Sequential Replacements in an Antibody Fv Directed at a SmpA/OmlA Domain-Containing Lipoprotein

The target was a lipoprotein SmpA/OmlA domain-containing protein from Nitrospiraceae, of which the sequence shown may be one domain.

Target sequence: MDEFEAGIGQLTQDDLIRQFGYPQRLKKLPTGSEVWDYEFLAGNSRCVGYRVYFDENRRSQRWEPQGCRSDR

Starting antibody Fv, heavy and light variable domains: VH: EVQLQESGPGLVKPSQSLSLTCTVTGYSITSDYFWNWLRQLPGNKLEWMGYITDFGVIRYNPSLKRRISITRDTSKNQFFLQLNSVTTEDTATYYCARERTSSMPGLDYWGQGTSVTVSS VL: DIQMTQTTSSLSASLGDRVTISCRASQDIYEYLNWYQQKPDGTVKLLIYYASNLYSGVPSRFSGSGSGTDYSLTISNLDQDDIATYFCQQGMYVLQTFGGGTKLEIK

Computed backbone of the complex, before any changes:
């Protein structure tokens, strides 16, 4: 999780896939940019979710908290 | 030459666990790519079960999440499937496959497949 | 979950023919669509990735097209070696799903 958060702003879509696997969900905004939802199990088995936003060059820009949907 | 080969018992009794091994030759499972388990159920139904990445990240199909375990032994260049509490609905041909690590995925090398029957 | 539908479960054609196999997704998959060939002996090969890119070593008589929810695999100049079942697969995110397959027979 700390590794994931630290990578946002630097890692591209391909870098994220390589290091963290595929996102749990993907959608495209009206602007054409993609939004990726990631879900990870924390050390106490709680799910932590991230919604990641990308710039026009497929580089991660920022993230926001996102509730987990598929942690069951 | 990259090759994947499934191995394990072909007959499993209901309520027991199914255990399969994928042996990989010609490429290290820690060097690149995602290492997948899939199965083909009756009626040509292909189902993705889960993967373990070259970094050791594990993901499962939510429909199997409570019953499935994927692990690896990097010293033997093998990865494993365990499916618990099987029923006759788990009768299928099981495949292991390599997946490209990019935003445009594709399962480019598959094992031959191994038939597993769940029957009393 | 994204449902992948191949409405044609089997088709029969002659050597040298051109056939098109259709695949529909239940929502936009943004061209994250792959095609696979499964031979009668169960062996599986990747043909097309990202809707239209030919995988290395696959004959150029195979081609893929489509966007949004509608995708197609076209096989030109059918050869005896093309007897197989063809599957589409969405690879947009971690949960991968497959079409039901289209079995191709050659007369």
């Amino acid at each position: 999780m700390d590794e994931f958060e630290a990578g946002i702003g630097q890692l591209t879509q391909d870098d994220l896939i390589r290091q963290f696997g595929y996102p749990q969900r993907l959608k495209k905004l009206p602007t054409g940019s993609e939004v990726w939802d990631y879900e990870f199990l924390a050390g106490n088995s709680r799910c932590v979710g991230y919604r990641v936003y990308f710039d026009e060059n497929r580089r991660s820009q920022r993230w926001e908290p996102q509730g987990c949907r598929s942690d069951r | 030459e990259v090759q994947l080969q499934e191995s394990g018992p072909g007959l499993v009794k209901p309520s027991q666990s199914l255990s399969l091994t994928c042996t990989v030759t010609g490429y290290s499972i820690t060097s690149d790519y995602f290492w997948n388990w899939l199965r083909q159920l009756p009626g040509n139904k292909l189902e993705w079960m889960g993967y373990i990445t070259d970094f050791g990240v594990i993901r499962y199909n939510p429909s199997l999440k409570r019953r499935i375990s994927i692990t690896r032994d990097t010293s033997k260049n093998q990865f494993f499937l365990q499916l618990n509490s099987v029923t006759t609905e788990d009768t299928a041909t099981y495949y292991c496959a390599r997946e490209r690590t990019s935003s445009m995925p594709g399962l480019d090398y598959w094992g031959q497949g191994t038939s597993v029957t769940v029957s009393s | 979950d994204i449902q992948m539908t191949q409405t044609t479960s089997s088709l029969s054609a002659s050597l040298g023919d051109r056939v098109t196999i259709s695949c529909r997704a239940s929502q936009d998959i943004y061209e994250y669509l792959n095609w696979y060939q499964q031979k009668p002996d169960g062996t599986v090969k990747l043909l097309i990735y990202y809707a239209s890119n030919l995988y290395s070593g696959v004959p150029s008589r195979f081609s893929g097209s489509g966007s949004g929810t509608d995708y197609s695999l076209t096989i030109s100049n059918l050869d005896q070696d093309d007897i197989a079942t063809y599957f589409c697969q969405q690879g947009m995110y971690v949960l991968q799903t497959f079409g039901g397959g289209t079995k191709l027979e050659i007369k």

Every structure and every binding outcome described here was computed, the outcomes being judged from the predicted complexes, and none was measured; residues are numbered sequentially along each chain shown.

The first trial made one replacement, heavy Phe34 to Tyr in CDR-H1. This replacement may render the binder, relative to the parent sequence, far less potent at binding the target, and the parent sequence was kept. Phe34 had packed against Ile17 of a target helix and against Gly21 and Tyr22 in the loop that follows. No reliable placement of the variant was obtained, so its contacts could not be compared. The added hydroxyl may have fitted poorly in a largely nonpolar contact.

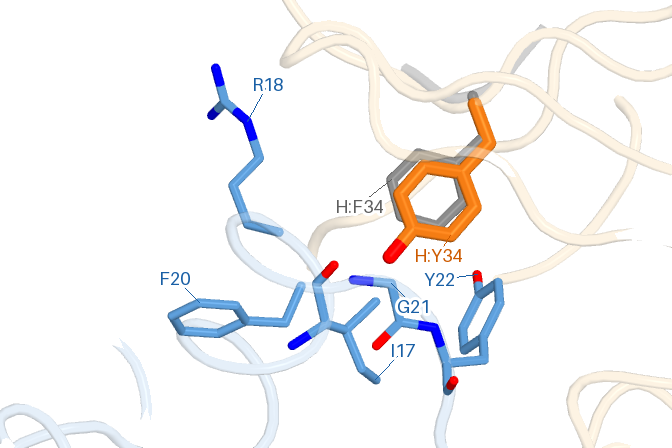
Heavy Phe34 to Tyr, with the variant laid onto the earlier design's pose; the old side chain is gray, the new one orange, and target residues, including Ile17, Gly21 and Tyr22, are blue. These views use one predicted model apiece and draw its polar contacts as dashes; the text goes by what most predictions agree on, which may be fewer bonds.

The second trial combined heavy Arg59 to Lys in CDR-H2 with light Tyr32 to Arg in CDR-L1. In our computational screen, the pair was predicted to weaken binding greatly, and neither replacement was retained. The heavy Arg59 side chain had hydrogen-bonded to the backbone of target Phe20, while light Tyr32 had packed on target Leu26 and hydrogen-bonded to target Glu34. The variant's pose was too uncertain to show what replaced these contacts. Loss of the tyrosine's aromatic ring may have contributed, but the two effects cannot be separated.

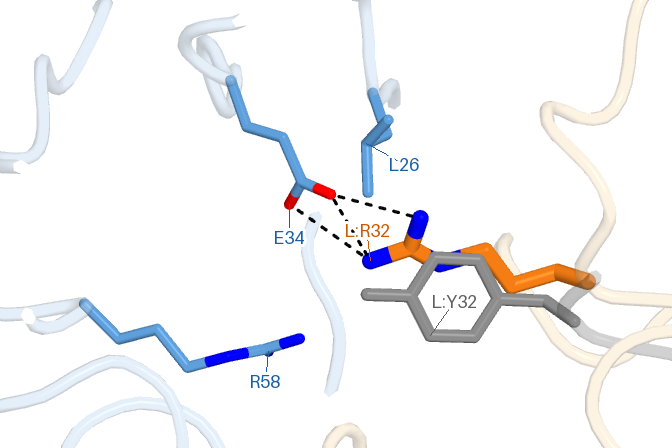
Light Tyr32 to Arg, shown with target residues Leu26, Glu34 and Arg58.

The third trial replaced heavy Asp54 in CDR-H2 with Ala. The model suggests that this replacement leaves affinity for the target higher than before, and Ala54 was carried into the parent sequence. Asp54 had formed a salt bridge with target Arg18, and Ala54 made no lasting contact. Elsewhere, heavy Val57 came to pack on target Phe20. Heavy Asp32 had also paired with Arg18 in the starting design, so the second acid may have been dispensable.

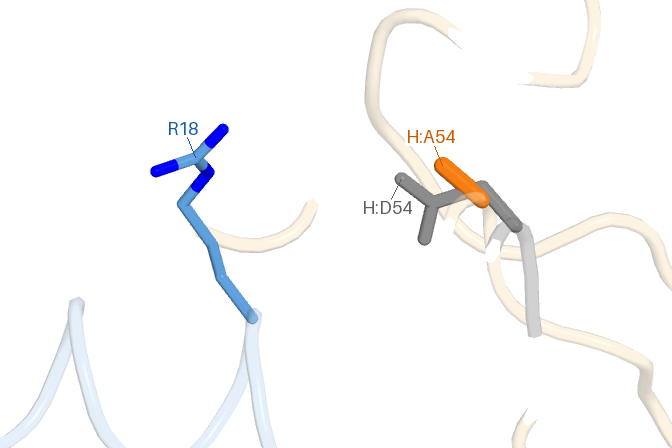
Heavy Asp54 to Ala, shown with target residue Arg18.

The fourth trial joined light Glu31 to Leu in CDR-L1 with light Tyr93 to Trp in CDR-L3. Introducing the two into the binder left its predicted affinity for the target about unchanged, and the parent sequence stood. Glu31 had made only a marginal contact with target Lys28, which Leu31 did not keep. Tyr93 had packed on Arg25 and Leu26 in a target strand, and Trp93 packed on the same two residues. One large aromatic ring probably served there much as another did.

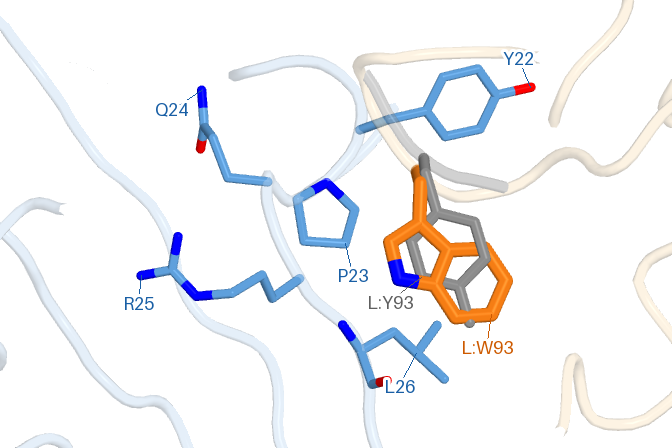
Light Tyr93 to Trp, shown with target residues including Arg25 and Leu26.

The fifth trial paired heavy Arg59 to Lys with heavy Ser103 to Met in CDR-H3. Computed for this pair: much weaker binding to the target, so both residues stayed as they were. In the parent sequence the Arg59 side chain bonded to the backbone of target Phe20. Ser103 used its backbone to hydrogen-bond target Asp14, and its side chain to hydrogen-bond target Arg58. The variant could not be placed with confidence. Methionine cannot replace serine's hydroxyl and is much larger, which may have mattered, but the trial does not apportion the loss.

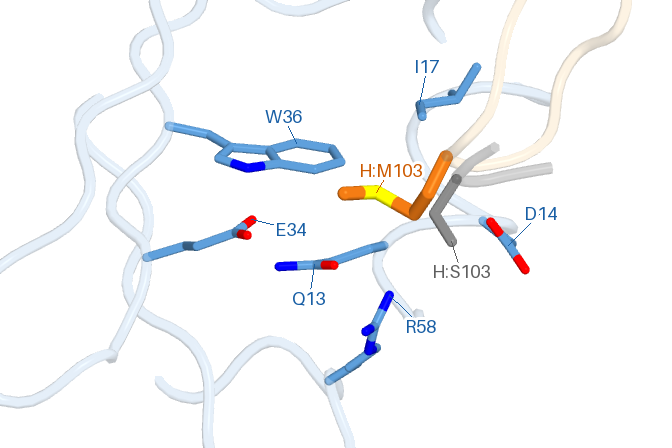
Heavy Ser103 to Met, shown with target residues including Asp14, Trp36 and Arg58.

The sixth trial combined heavy Pro105 to Ile in CDR-H3 with light Val94 to Asn in CDR-L3. Together they likely favor complex formation, according to the model, and both entered the parent sequence. Pro105 had packed on target Tyr22, whereas Ile105 made no lasting contact. Val94 had packed on Tyr22 and Gln24 and shared a backbone-to-backbone hydrogen bond with Pro23; Asn94 kept only the packing on Gln24. The listed contacts therefore shrank while the prediction improved, and they do not explain the gain.

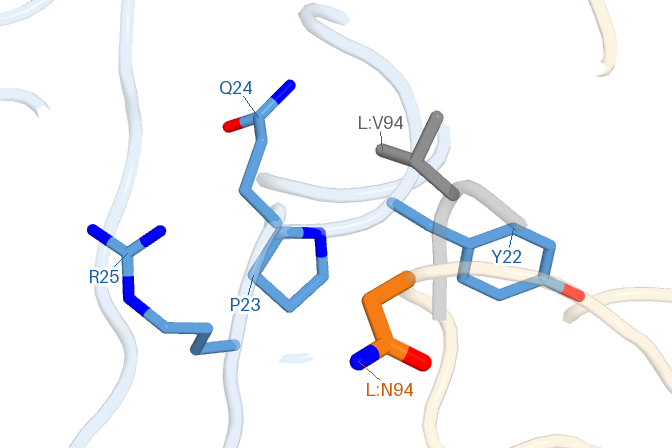
Light Val94 to Asn, shown with target residues Tyr22, Pro23, Gln24 and Arg25.

The seventh trial made heavy Val57 to Ile in CDR-H2 and light Tyr30 to Asp in CDR-L1. The two may render the binder, relative to the parent sequence, less potent at binding the target, and neither was retained. Ile57 packed on target Phe20, as Val57 had. Tyr30 had packed across Leu26, Lys27 and Lys28, while Asp30 formed a salt bridge with Lys28 alone. The new charge pair may not have repaid the loss of a broad aromatic surface, although the trial does not isolate it.

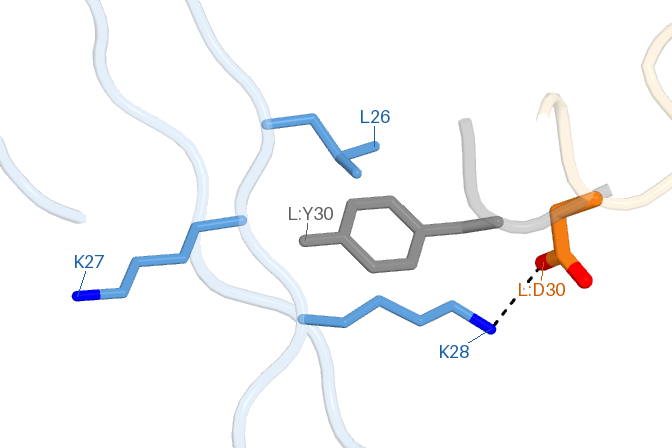
Light Tyr30 to Asp, shown with target residues Leu26, Lys27 and Lys28.

The eighth trial brought together heavy Ser31 to Tyr in CDR-H1, heavy Tyr51 to Phe in CDR-H2 and light Asn94 to Leu. In our computational screen, the set was predicted to weaken binding severely, and the parent sequence was unchanged. Ser31 had no lasting target contact at this stage, and Asn94 packed on Gln24. Tyr51 both packed on target Tyr22 and hydrogen-bonded to its backbone through the side chain. Phenylalanine lacks the hydroxyl needed for that bond, a plausible part of the loss, but the variant's pose was unreliable and the contributions remain entangled.

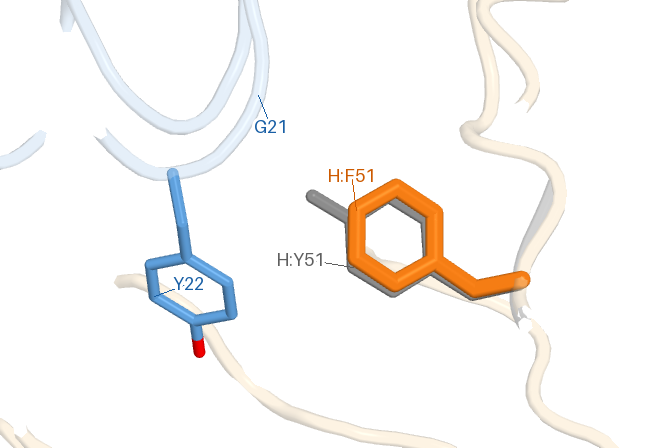
Heavy Tyr51 to Phe, with the variant laid onto the earlier design's pose, shown with target residues Gly21 and Tyr22.

The ninth trial tested light Tyr93 to Glu alone. The model suggests that this replacement leaves affinity for the target about where it was, and Tyr93 remained in the parent sequence. Tyr93 had packed on Leu26. Glu93 packed instead on Gln24 and Arg25, and its side chain hydrogen-bonded to the backbone of Leu26. Heavy Met104 and light Asn94 also came to pack on Tyr22. The new polar contacts may have offset the lost aromatic packing.

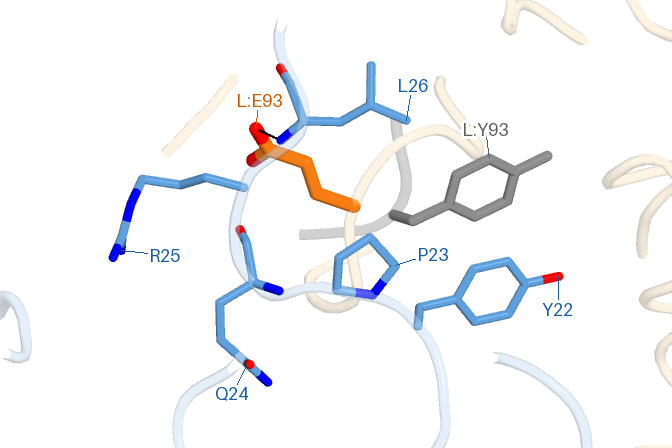
Light Tyr93 to Glu, shown with target residues including Gln24, Arg25 and Leu26.

The tenth trial changed heavy Phe55 in CDR-H2 to His. Introducing this replacement into the binder sharply decreased its predicted affinity for the target, and Phe55 was kept. The phenylalanine had packed on Arg18 and Gln19, near the end of the target helix. No dependable pose was found for the histidine variant, so its contacts are unknown. Histidine is also aromatic but more polar, and may have been a poorer packing partner here.

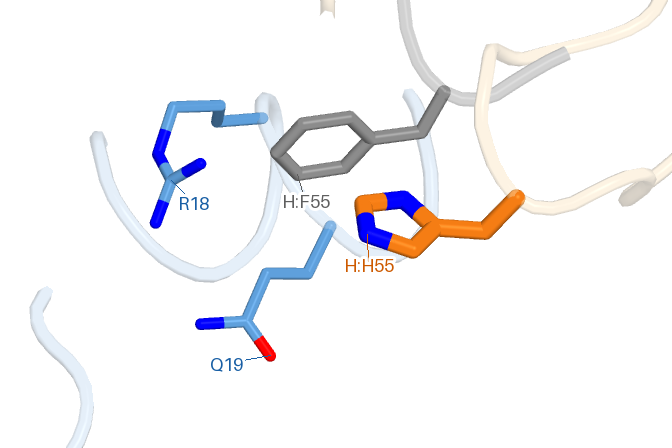
Heavy Phe55 to His, shown with target residues Arg18 and Gln19.

The eleventh trial replaced heavy Ser103 with Ile. Computed for this replacement: weaker binding to the target, and Ser103 stayed. Its backbone had hydrogen-bonded to target Asp14. Ile103 lost that bond and packed on target Ile17 and Trp36 instead. The added nonpolar contact apparently did not compensate, perhaps because the bulkier side chain disturbed the loop's placement beside Asp14.

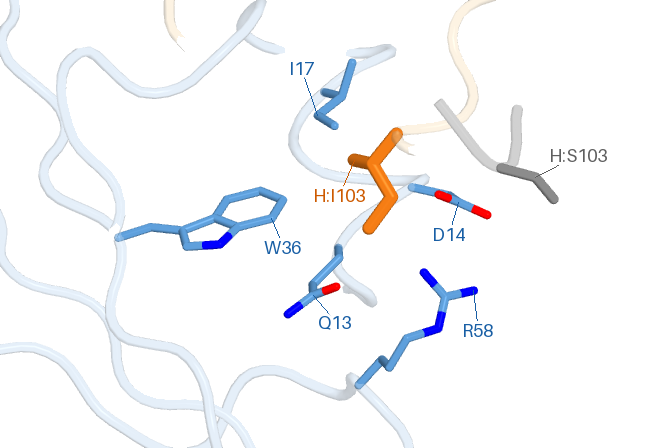
Heavy Ser103 to Ile, with the old binder laid onto the new pose, shown with target residues including Asp14, Ile17 and Trp36.

The twelfth trial joined heavy Val57 to Ile with two CDR-H3 replacements, heavy Thr101 to Pro and heavy Ile105 to Arg. The combination likely favors complex formation, again by prediction, and all three entered the parent sequence. Ile57 lay only at the margin of Gln19 and Phe20. Thr101 had packed on Ile17 and Tyr22, whereas Pro101 packed on Arg18. Arg105 packed on Tyr22, where Ile105 had made no lasting contact. The backbones of heavy Arg100 and Ser102 gained hydrogen bonds to Tyr22, and heavy Phe34 gained packing on Arg18, while heavy Glu99 lost its packing and hydrogen bond at Tyr22 and light Tyr30 its packing on Lys27. A rearranged CDR-H3 may underlie the gain, which cannot be assigned to any single replacement.

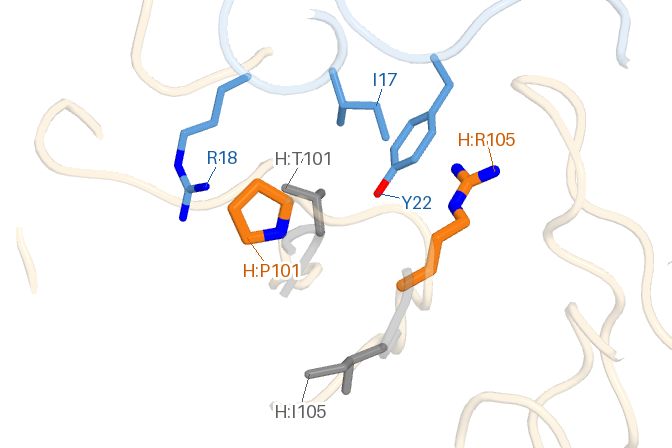
Heavy Thr101 to Pro and heavy Ile105 to Arg, shown with target residues Ile17, Arg18 and Tyr22.

The thirteenth trial repeated light Tyr93 to Glu in the new parent sequence. The replacement may render the binder, relative to that sequence, about equally potent at binding the target, and it was not carried forward. Tyr93 now packed on Gln24, Arg25 and Leu26. Glu93 kept the first two contacts and hydrogen-bonded through its side chain to the backbone of Leu26. Light Tyr30 and Tyr32 also gained contacts on the same strand. As before, polar contact may have stood in for aromatic packing.

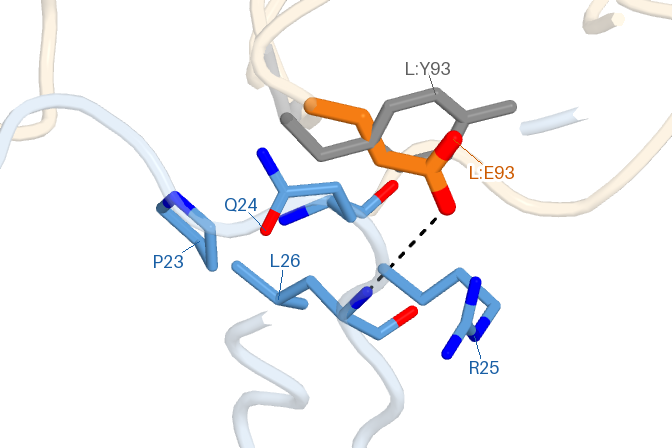
Light Tyr93 to Glu in the later parent sequence, shown with target residues Pro23, Gln24, Arg25 and Leu26.

The fourteenth trial combined heavy Ser102 to Pro with light Tyr30 to Val and light Tyr32 to Phe. In our computational screen, the three were predicted to weaken binding greatly, and none was retained. Pro102 packed on Ile17 but lost the backbone hydrogen bond to Tyr22, and those of heavy Arg100 to Tyr22 and heavy Ser103 to Asp14 disappeared as well. Val30 only grazed Lys28, where Tyr30 had packed on Leu26 and Lys28. Phe32 lost both the packing and the hydrogen bond to Glu34. Phenylalanine has no hydroxyl to restore that bond, but losses on both chains leave the main cause open.

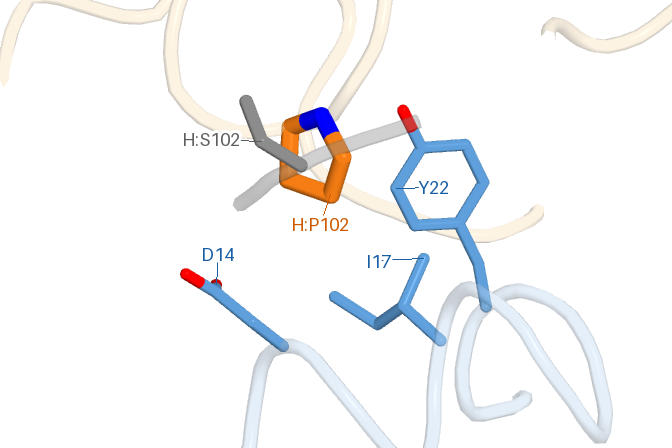
Heavy Ser102 to Pro, shown with target residues Asp14, Ile17 and Tyr22.

The fifteenth trial made heavy Asp32 to Asn in CDR-H1, heavy Ile57 to Val and light Tyr93 to Ala. The model suggests that this set leaves affinity for the target lower than before, and the parent sequence was kept. Asp32 had formed a salt bridge with Arg18, which Asn32 merely approached. Residue 57 remained marginal in either form. Ala93 packed on Arg25 but no longer on Gln24 or Leu26. Uncharged asparagine cannot form a salt bridge, a likely but unisolated part of the loss.

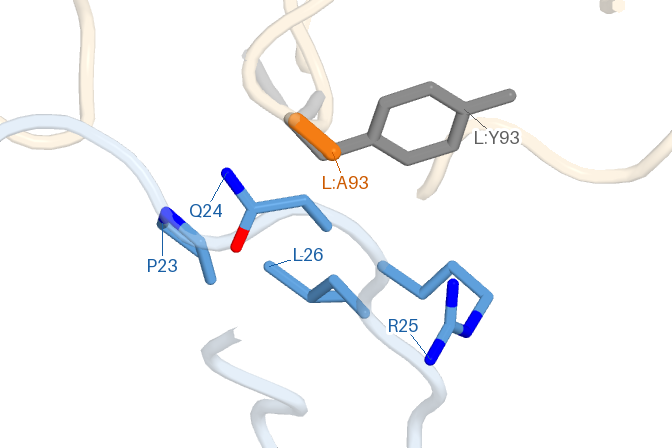
Light Tyr93 to Ala, shown with target residues Pro23, Gln24, Arg25 and Leu26.

The sixteenth trial paired heavy Ser103 to Ala with light Tyr93 to Glu. Introducing both into the binder left its predicted affinity for the target about unchanged, and neither was adopted. Ala103 preserved the backbone hydrogen bond to Asp14. Glu93 packed on Gln24 and Arg25 but not on Leu26, while light Tyr30 and Tyr32 gained packing on Lys27 and Leu26 respectively. A small residue at heavy 103 may suffice because the retained bond came from the backbone.

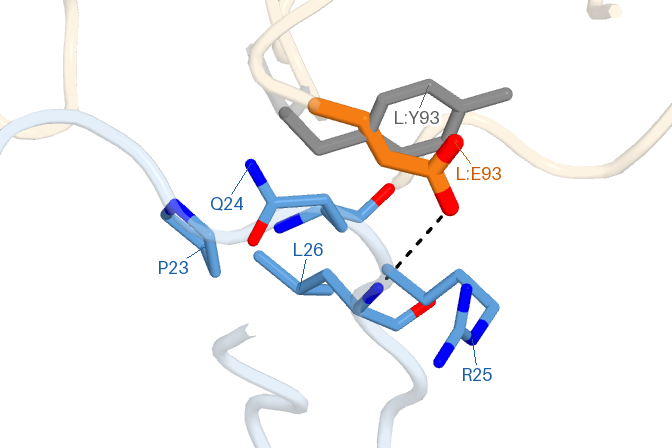
Light Tyr93 to Glu, from the trial that also changed heavy Ser103 to Ala, shown with target residues Pro23, Gln24, Arg25 and Leu26.

The best design overall was therefore the parent sequence established in the twelfth trial, carrying heavy Asp54 to Ala, Val57 to Ile, Thr101 to Pro and Pro105 to Arg, and light Val94 to Asn. It was predicted to bind far better than the starting design, with moderate confidence in its modelled interface.

Final sequence, heavy and light variable domains: VH: EVQLQESGPGLVKPSQSLSLTCTVTGYSITSDYFWNWLRQLPGNKLEWMGYITAFGIIRYNPSLKRRISITRDTSKNQFFLQLNSVTTEDTATYYCARERPSSMRGLDYWGQGTSVTVSS VL: DIQMTQTTSSLSASLGDRVTISCRASQDIYEYLNWYQQKPDGTVKLLIYYASNLYSGVPSRFSGSGSGTDYSLTISNLDQDDIATYFCQQGMYNLQTFGGGTKLEIK

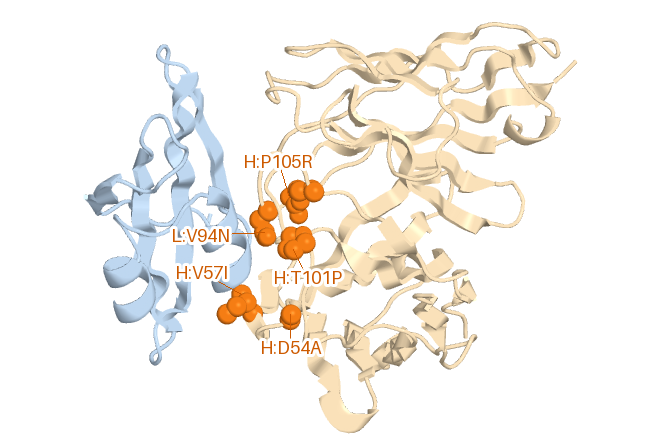
The whole final complex, with the target pale blue, the binder pale orange, and the side chains that differ from the start shown as orange spheres.

For this target, the predictions favor a binder that encloses the end of the helix and the following loop, Ile17 to Tyr22, with the heavy chain, and lines the strand from Gln24 to Lys28 with the light chain. The clearest requirements are phenylalanine at heavy 34 and 55, since Tyr and His respectively, each tried alone, were predicted to be much worse. Heavy 103 favors a small residue that leaves its backbone free to reach Asp14: isoleucine alone was unfavorable, and alanine was tolerated alongside another change. An acid at heavy 32 to pair with Arg18, arginine at heavy 59, and tyrosine at heavy 51 and light 30 and 32 also appear worth keeping, though the evidence for each comes only from combined replacements. A second acid at heavy 54 is best avoided. Light 93 is permissive, accepting Tyr, Trp or Glu, with alanine in doubt. Proline at heavy 101 and arginine at 105 are favored as part of a set, whereas proline at 102 belonged to a strongly unfavorable one.